# Side-chain substitutions in a nanobody designed against a Helicobacter mRNA interferase

The target is an mRNA interferase from Helicobacter.

Target sequence: MMGLNKSIILQGEIWKCNFDPQVGSEIAKSRPAIVISSDKIASFDTKIVVPLTTWRDKFEGVPFMVRIEPNLENGLSNPSAANCLQIKSFDRLRFVRKLGTIDRETHLTISLILFSSIKPF

Starting nanobody (the binder), numbered sequentially along the chain, as is the target: QVQLVESGGGLVQPGGSLRLSCVDSRSGFEKYIKNWYRQAPGKERELVAALIIGDVTFYADSVKGRFTISRDNAKNTVYLQMRDLKPEDTAVYYCNLIHPHYPGGSPWGQGTQVTVSS

This is the structural model for those sequences.
Amino acid sequence: MMGLNKSIILQGEIWKCNFDPQVGSEIAKSRPAIVISSDKIASFDTKIVVPLTTWRDKFEGVPFMVRIEPNLENGLSNPSAANCLQIKSFDRLRFVRKLGTIDRETHLTISLILFSSIKPF
Amino acid sequence: QVQLVESGGGLVQPGGSLRLSCVDSRSGFEKYIKNWYRQAPGKERELVAALIIGDVTFYADSVKGRFTISRDNAKNTVYLQMRDLKPEDTAVYYCNLIHPHYPGGSPWGQGTQVTVSS
């Protein structure tokens, strides 16, 4: 029952996602993630996400770590970091429950950093 | 307090050029993502150019090949060089410089008006 997800999953939403099983240094367990895939190109079953982790002082100065303060709209409990180098392609079965949505400025910042990471040569 | 000051706007004929400047005196200027937006009357504010990590640039399709974003870290200044201006470029132009660790906290300046008319 828990883990069956028939809900619509949309760009800009933050979901608690199951990252198991992990391989190597991959992020494990359930963690929040931001859906970054465009609703126009993503399938019903497959989404591209950026994982969130608790903000740590060691992230200071790391340009691909985007800080997100918790608020009512995003549903986060702690200051968080979006790790733009750890994007994942997830099946909808990994999506446990929706936490909220990110603001436009944060989404744009993440999008620009991802763009700079994969810019055509 | 933190102040963003845009300048360099004006009235110009189609085909003309303008260079916009934005000064931001905050520490860490070199690390900010530097954005130029524009807003025409009755329209939503839109991103037209960005200078991102490693000086990677982004341009909206409507301005590609005509606009160039650049920066001078010693002067805490970001520039928008606009060439081959068209009537549809008429808008108030704003800079918005975002630190990735505080993306929602960047102030907006008053902007600078660009008017392209015969």

All structures described here, and every gain, loss or lack of change in binding, are computational estimates rather than measurements.

## 1. V56L and H101W

The starting nanobody is the first baseline. Its Val56, in CDR2, rests against target Phe115, Ser116 and Lys119. Its His101, in CDR3, lies against target Trp55 and Glu60 and hydrogen bonds to the backbone of Gly61 and Met65. Predicted binding after V56L and H101W is worse than that of the baseline. No reliable pose emerges. Both replacements are larger, so crowding at either site is plausible.

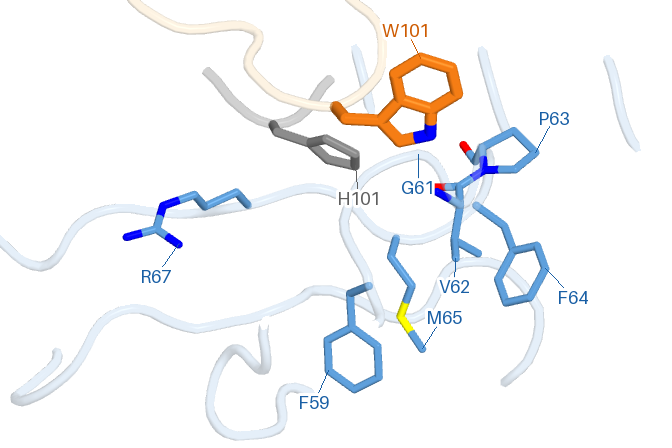
H101W beside target Gly61, Val62, Met65 and Arg67, with the old side chain in gray, the new one in orange and target residues in blue. These views use one predicted model apiece and draw its polar contacts as dashes; the discussion ignores those that don't recur across predictions.

## 2. A50V and V56E

In CDR2, Ala50 touches target Leu112, while Val56 meets target Phe115, Ser116 and Lys119. Our calculations indicate that A50V with V56E disfavors complex formation. The candidate's position on the target is uncertain. Valine may be too wide for the alanine site, or glutamate may sit poorly beside the target's Phe115 ring.

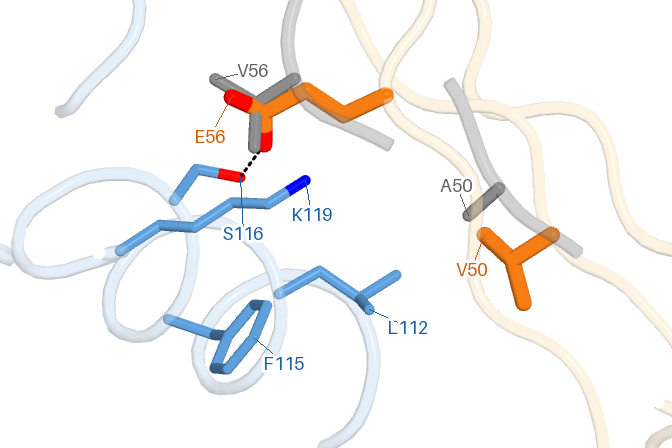
V56E and A50V near target Leu112, Phe115, Ser116 and Lys119.

## 3. I33N

Ile33, in CDR1, makes a hydrophobic contact with target Ile113. According to the model, I33N likely disfavors complex formation. Without a dependable pose the new contacts are unknown, but a polar amide is probably a poor partner for this nonpolar part of the target helix.

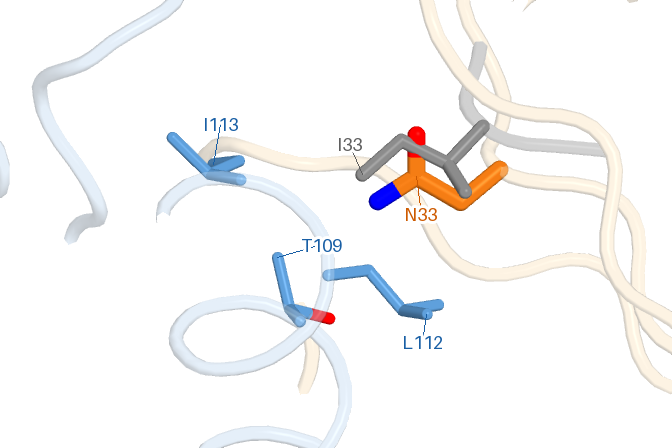
I33N near target Thr109, Leu112 and Ile113.

## 4. P103G

Pro103, in CDR3, sits against target Thr106. Carrying P103G, the modelled complex appears as stable as the baseline, which is retained. Gly103 makes no lasting contact, and binder Leu47 leaves target Leu108. However, binder His101, Tyr102 and Gly105 gain hydrogen bonds to the target's Val62 backbone, Glu60 and Glu105, respectively, which may offset the lost packing.

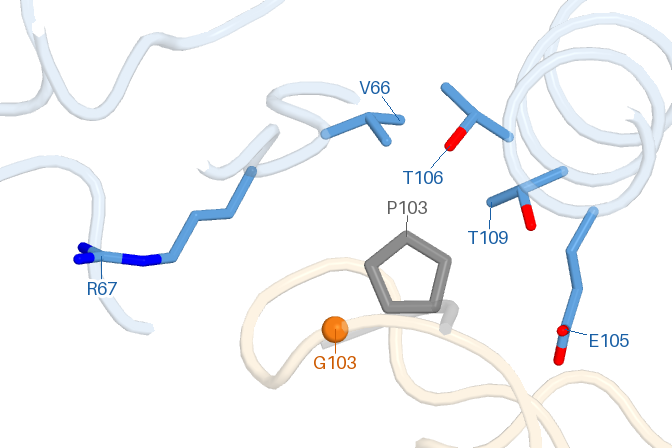
P103G near target Arg67, Glu105 and Thr106.

## 5. P103L

The same proline, in contact with target Thr106, becomes leucine. The P103L variant's predicted affinity is seemingly higher than the baseline's, and it becomes the new baseline. Leu103 spreads across target Glu105, Thr106 and Thr109. Binder Pro100 gains target Val66, and His101 gains packing on target Gly61 and a hydrogen bond to the Val62 backbone, although binder Leu47 loses target Leu108. In this background, leucine's reach along the helix and the closer fit of its neighbors probably both contribute.

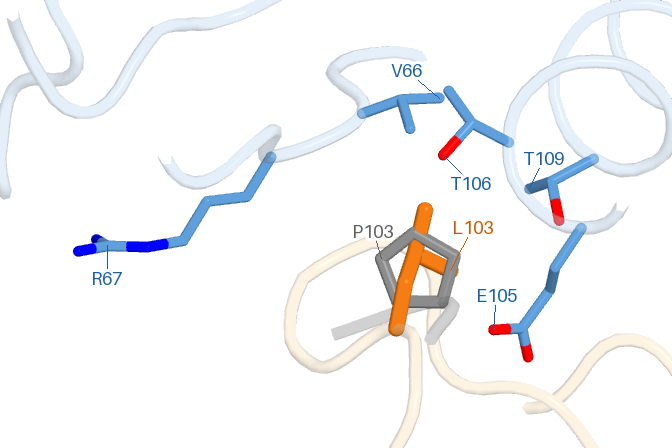
P103L beside target Glu105, Thr106 and Thr109.

## 6. I53F, D55G and H101N

In CDR2, Ile53 touches target Pro63 and Ile113, while Asp55 has no persistent partner. His101 lies against target Trp55, Glu60 and Gly61 and bonds to the backbone of Val62 and Met65. Computed binding after I53F, D55G and H101N is on par with the baseline, so none is kept.

Phe53 holds the same partners, and Gly55 remains unengaged. Asn101 packs only against target Trp55 but adds a hydrogen bond to the Gly61 backbone. Binder Tyr37 and Leu47 meet target Leu108, and binder Glu44 forms a salt bridge with target Arg104. These additions bring no net predicted gain.

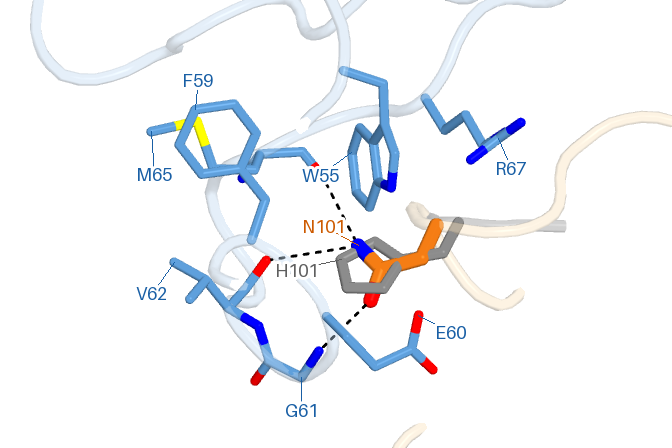
H101N beside target Trp55, Gly61, Val62 and Met65.

## 7. Y102R and L103P

Tyr102 hydrogen bonds to target Glu60, and Leu103 covers target Glu105, Thr106 and Thr109. Our calculations indicate that Y102R with L103P is neutral toward complex formation, and the baseline stands. Arg102 finds no stable partner, while Pro103 turns to target Arg67. Binder His101 gains packing on target Val62, and Pro100 loses target Val66. The loop seems to trade one set of contacts for a comparable one.

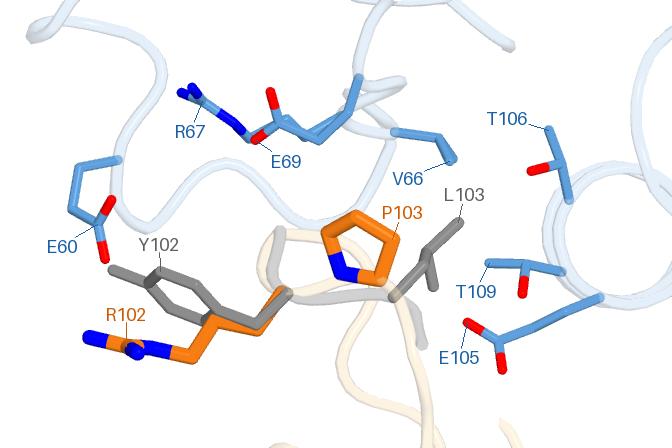
L103P and Y102R near target Glu60, Arg67, Glu105 and Thr106.

## 8. I53L and L103F

Ile53 contacts target Pro63 and Ile113, and Leu103 lies along target Glu105, Thr106 and Thr109. In the model, I53L with L103F likely disfavors complex formation. Leu53 keeps both partners, whereas Phe103 exchanges target Thr109 for Val66. Binder Tyr102 gains packing on target Glu60, but Pro100 loses target Ile113. The rigid ring may displace CDR3, though a cost from Leu53 cannot be excluded.

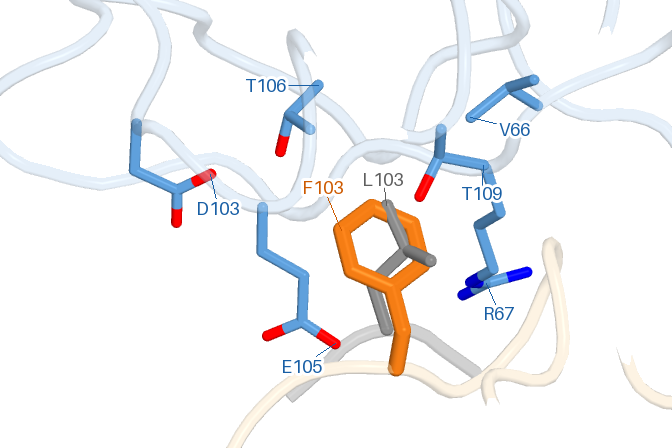
L103F near target Val66, Glu105, Thr106 and Thr109.

## 9. A50M, T57M and H101K

Ala50 touches target Leu112, Thr57 in CDR2 grazes target Phe115, and His101 bonds to the target backbone at Val62 and Met65. Carrying A50M, T57M and H101K, the modelled complex appears far less stable than the baseline. No trustworthy pose is obtained. Methionine may overfill the alanine site, and a flexible lysine may not reproduce histidine's hydrogen bonds, but the three effects cannot be separated.

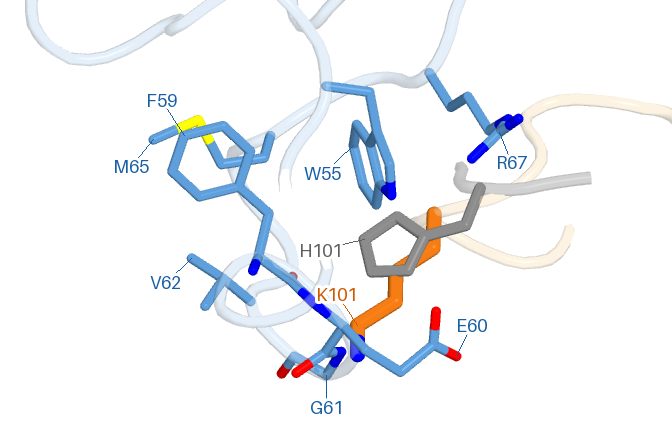
H101K, with the variant laid onto the earlier design's pose, near target Trp55, Glu60, Val62 and Met65.

## 10. I52L, L103G and G104Y

Ile52, in CDR2, rests on target Leu112 and Ser116. In CDR3, Leu103 covers target Glu105, Thr106 and Thr109, and the Gly104 backbone hydrogen bonds to target Glu105. With I52L, L103G and G104Y, predicted affinity is seemingly far lower than the baseline's. The binder cannot be placed reliably. Altered branching at 52, the missing leucine and a bulky ring in place of glycine are all possible causes.

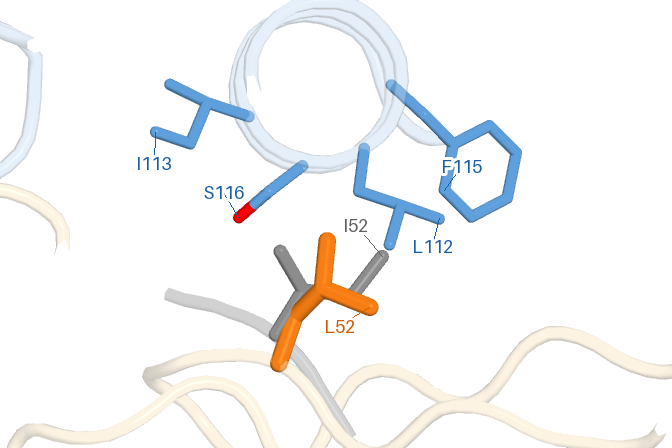
I52L near target Leu112, Ile113, Phe115 and Ser116.

## 11. G104N

Gly104, whose backbone bonds to target Glu105, is now replaced alone. Predicted binding after G104N is worse than that of the baseline. Asn104 only brushes target Glu105, and the hydrogen bond disappears. Binder Leu103 also loses that glutamate and Pro100 loses target Val66, although binder Tyr37 gains target Leu108. Glycine probably permits a backbone shape or close approach that a side chain hinders.

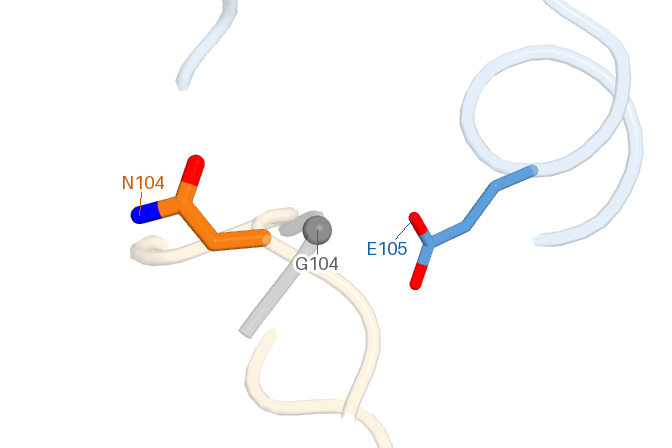
G104N beside target Glu105.

## 12. I53V, P100E and L103M

Ile53 touches target Pro63 and Ile113, and Leu103 meets target Glu105, Thr106 and Thr109. Pro100 nestles against target Val66, Thr109 and Ile113 and forms a backbone-to-backbone hydrogen bond with Arg67. Our calculations indicate that I53V, P100E and L103M together strongly disfavor complex formation. The pose is unresolved. P100E is the most drastic change, bringing charge to a largely nonpolar site and freeing the backbone, but it is not tested alone.

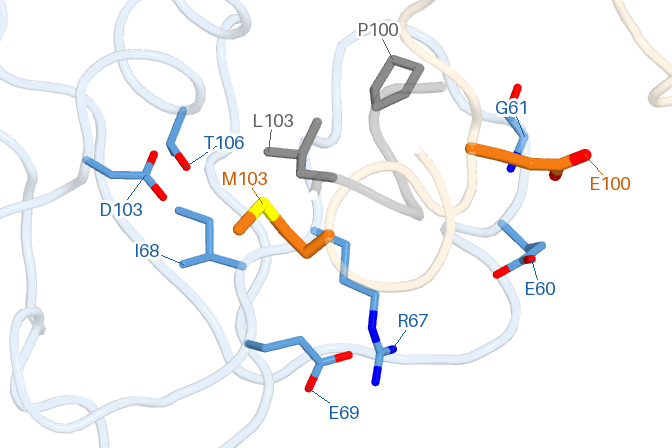
L103M and P100E near target Glu60, Arg67, Glu69 and Thr106.

## 13. H101N and Y102R

His101 lies against target Trp55, Glu60 and Gly61 and bonds to the backbone of Val62 and Met65, while Tyr102 hydrogen bonds to target Glu60. The model suggests that H101N with Y102R likely favors complex formation, and this candidate becomes the baseline.

Asn101 touches target Trp55 and bonds to the backbone of Gly61, Val62 and Met65. Arg102 forms a salt bridge with target Glu60, while binder Pro100 loses target Val66. A compact amide suits exposed backbone, and arginine complements the acid. Each substitution appeared earlier in a neutral combination, so the benefit may depend on their pairing or on the surrounding residues.

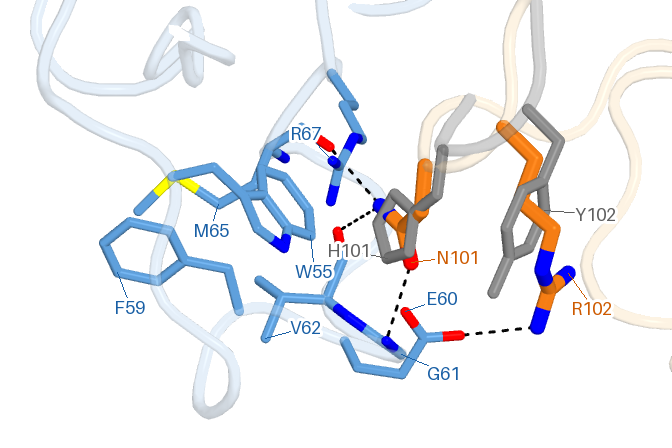
H101N and Y102R beside target Trp55, Glu60, Gly61, Val62 and Met65.

## 14. N35Y and L103E

Asn35, in CDR1, lightly touches target Leu108 and Leu112. Leu103 now contacts target Val66, Glu105, Thr106 and Thr109. Carrying N35Y and L103E, the modelled complex appears far less stable than the baseline. No credible pose is found. Tyrosine may be too large at 35, and Glu103 may be repelled by target Glu105.

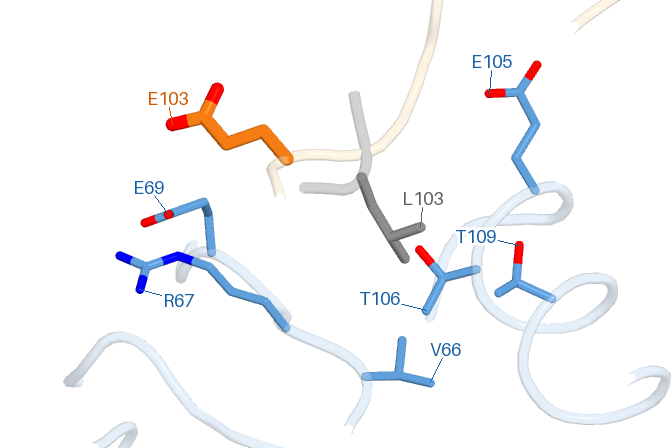
L103E near target Val66, Glu105, Thr106 and Thr109.

## 15. N35L, I98L and L103P

Asn35 grazes target Leu108 and Leu112, Ile98 in CDR3 grazes target Glu105 and Thr109, and Leu103 covers target Val66, Glu105, Thr106 and Thr109. With N35L, I98L and L103P, predicted affinity is seemingly higher than the baseline's, and all three are carried forward.

Leu35 still makes only light contact, but Leu98 settles against target Glu105 and Leu108, and Pro103 rests on target Arg67. Binder Pro100 gains target Pro63, and the Gly105 backbone bonds to target Glu105, while binder Ile33 loosens from target Ile113. Leucine's branching may fit the helix better at 98, and position 35 now matches its nonpolar neighbors, but no single substitution can be credited.

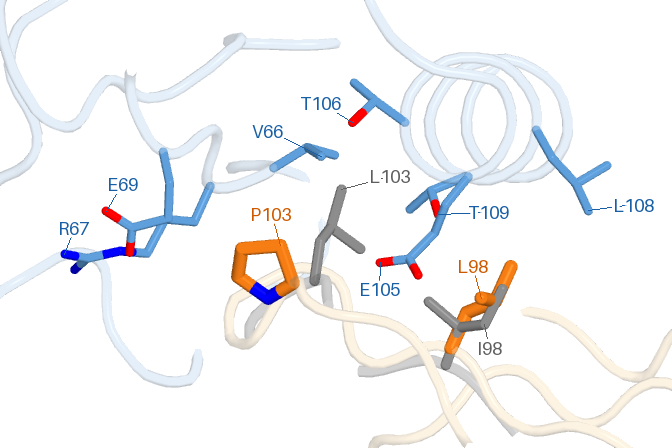
L103P and I98L beside target Arg67, Glu105 and Leu108.

## 16. I33Y and T57D

Ile33 now only skims target Thr109, Leu112 and Ile113, and Thr57 skims target Phe115. Predicted binding after I33Y and T57D is far worse than that of the baseline.

Tyr33 presses on target Leu112 and Ile113, and Asp57 forms a salt bridge with target Lys119. However, binder Ile52 loses target Phe115, and Pro100 loses both target Pro63 and its backbone bond to Arg67. That bond passes to binder Asn101, while binder Arg102 comes against the like-charged target Arg67. The larger ring may push CDR3 out of register.

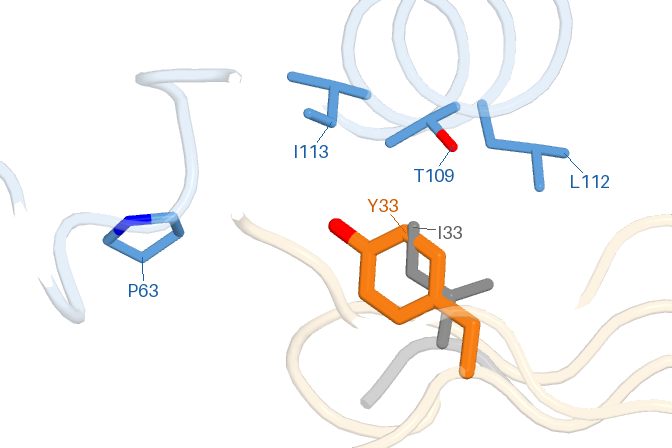
I33Y near target Pro63, Thr109, Leu112 and Ile113.

## 17. I53M, T57D and F58Y

In CDR2, Ile53 contacts target Pro63 and Ile113, Thr57 grazes target Phe115, and Phe58 rests on that same ring. Our calculations indicate that I53M, T57D and F58Y together are neutral toward complex formation, so the baseline stays. Met53 keeps Pro63 but loses Ile113, and Tyr58 keeps Phe115. Asp57 adds a salt bridge and a backbone hydrogen bond to target Lys119, perhaps offsetting the lost packing. Its tolerance here points toward Tyr33 as the main liability in candidate 16, without proving it.

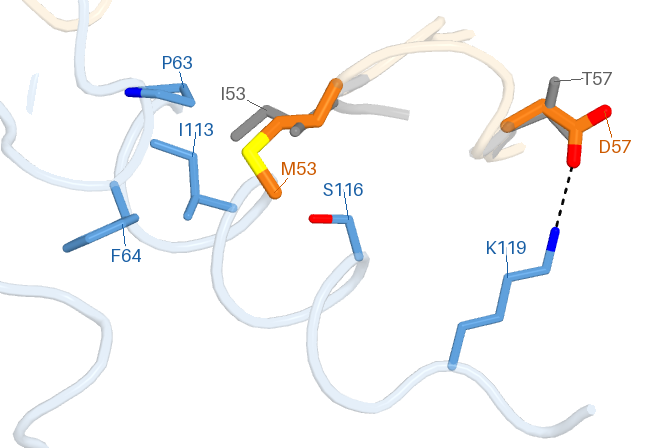
I53M and T57D near target Pro63, Ile113, Ser116 and Lys119.

## What the predictions favor against this target

The best design is candidate 15, which carries N35L, I98L, H101N and Y102R, with position 103 restored to proline. It is predicted to bind far better than the starting nanobody, and its modelled interface is of moderate confidence.

Final sequence: QVQLVESGGGLVQPGGSLRLSCVDSRSGFEKYIKLWYRQAPGKERELVAALIIGDVTFYADSVKGRFTISRDNAKNTVYLQMRDLKPEDTAVYYCNLLHPNRPGGSPWGQGTQVTVSS

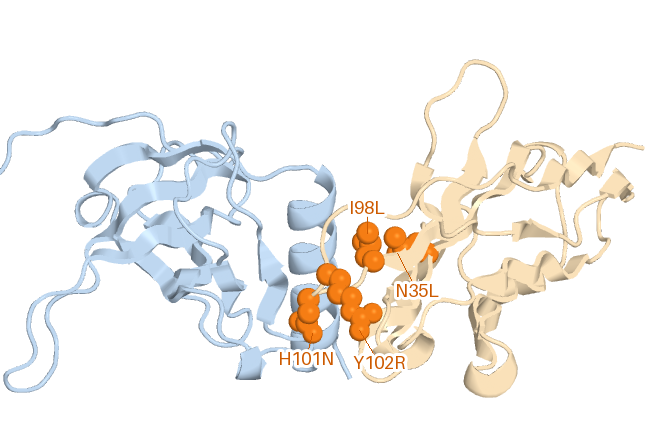
The final complex, with the target in pale blue, the binder in pale orange and the side chains that differ from the start as orange spheres.

Along the target helices from Glu105 to Ser116, the predictions favor nonpolar side chains of closely matched size. Binder Ala50 and Ile52 meet target Leu112, Ile53 spans target Pro63 and Ile113, Val56 meets target Ser116 and Lys119, Phe58 covers target Phe115, and Leu98 reaches target Glu105 and Leu108.

Toward the target's neighboring loops and strand, they favor precise polar contacts from CDR3. Pro100 pairs with the target's Arg67 backbone, a compact amide at 101 bonds to the backbone of target Gly61, Val62 and Met65, and arginine at 102 meets target Glu60. Glycines at 104 and 105 offer their backbones to target Glu105. Position 103 accommodates leucine or proline, depending on its neighbors.

The clearest substitutions to avoid are asparagine at binder positions 33 and 104, each unfavorable alone. Evidence from combinations also argues against bulky residues at 33, 35, 50 and 104, tryptophan or lysine at 101, and glutamate at 56, 100 or 103. New contacts do not ensure a predicted gain, particularly when CDR3 shifts its backbone pairing with target Arg67.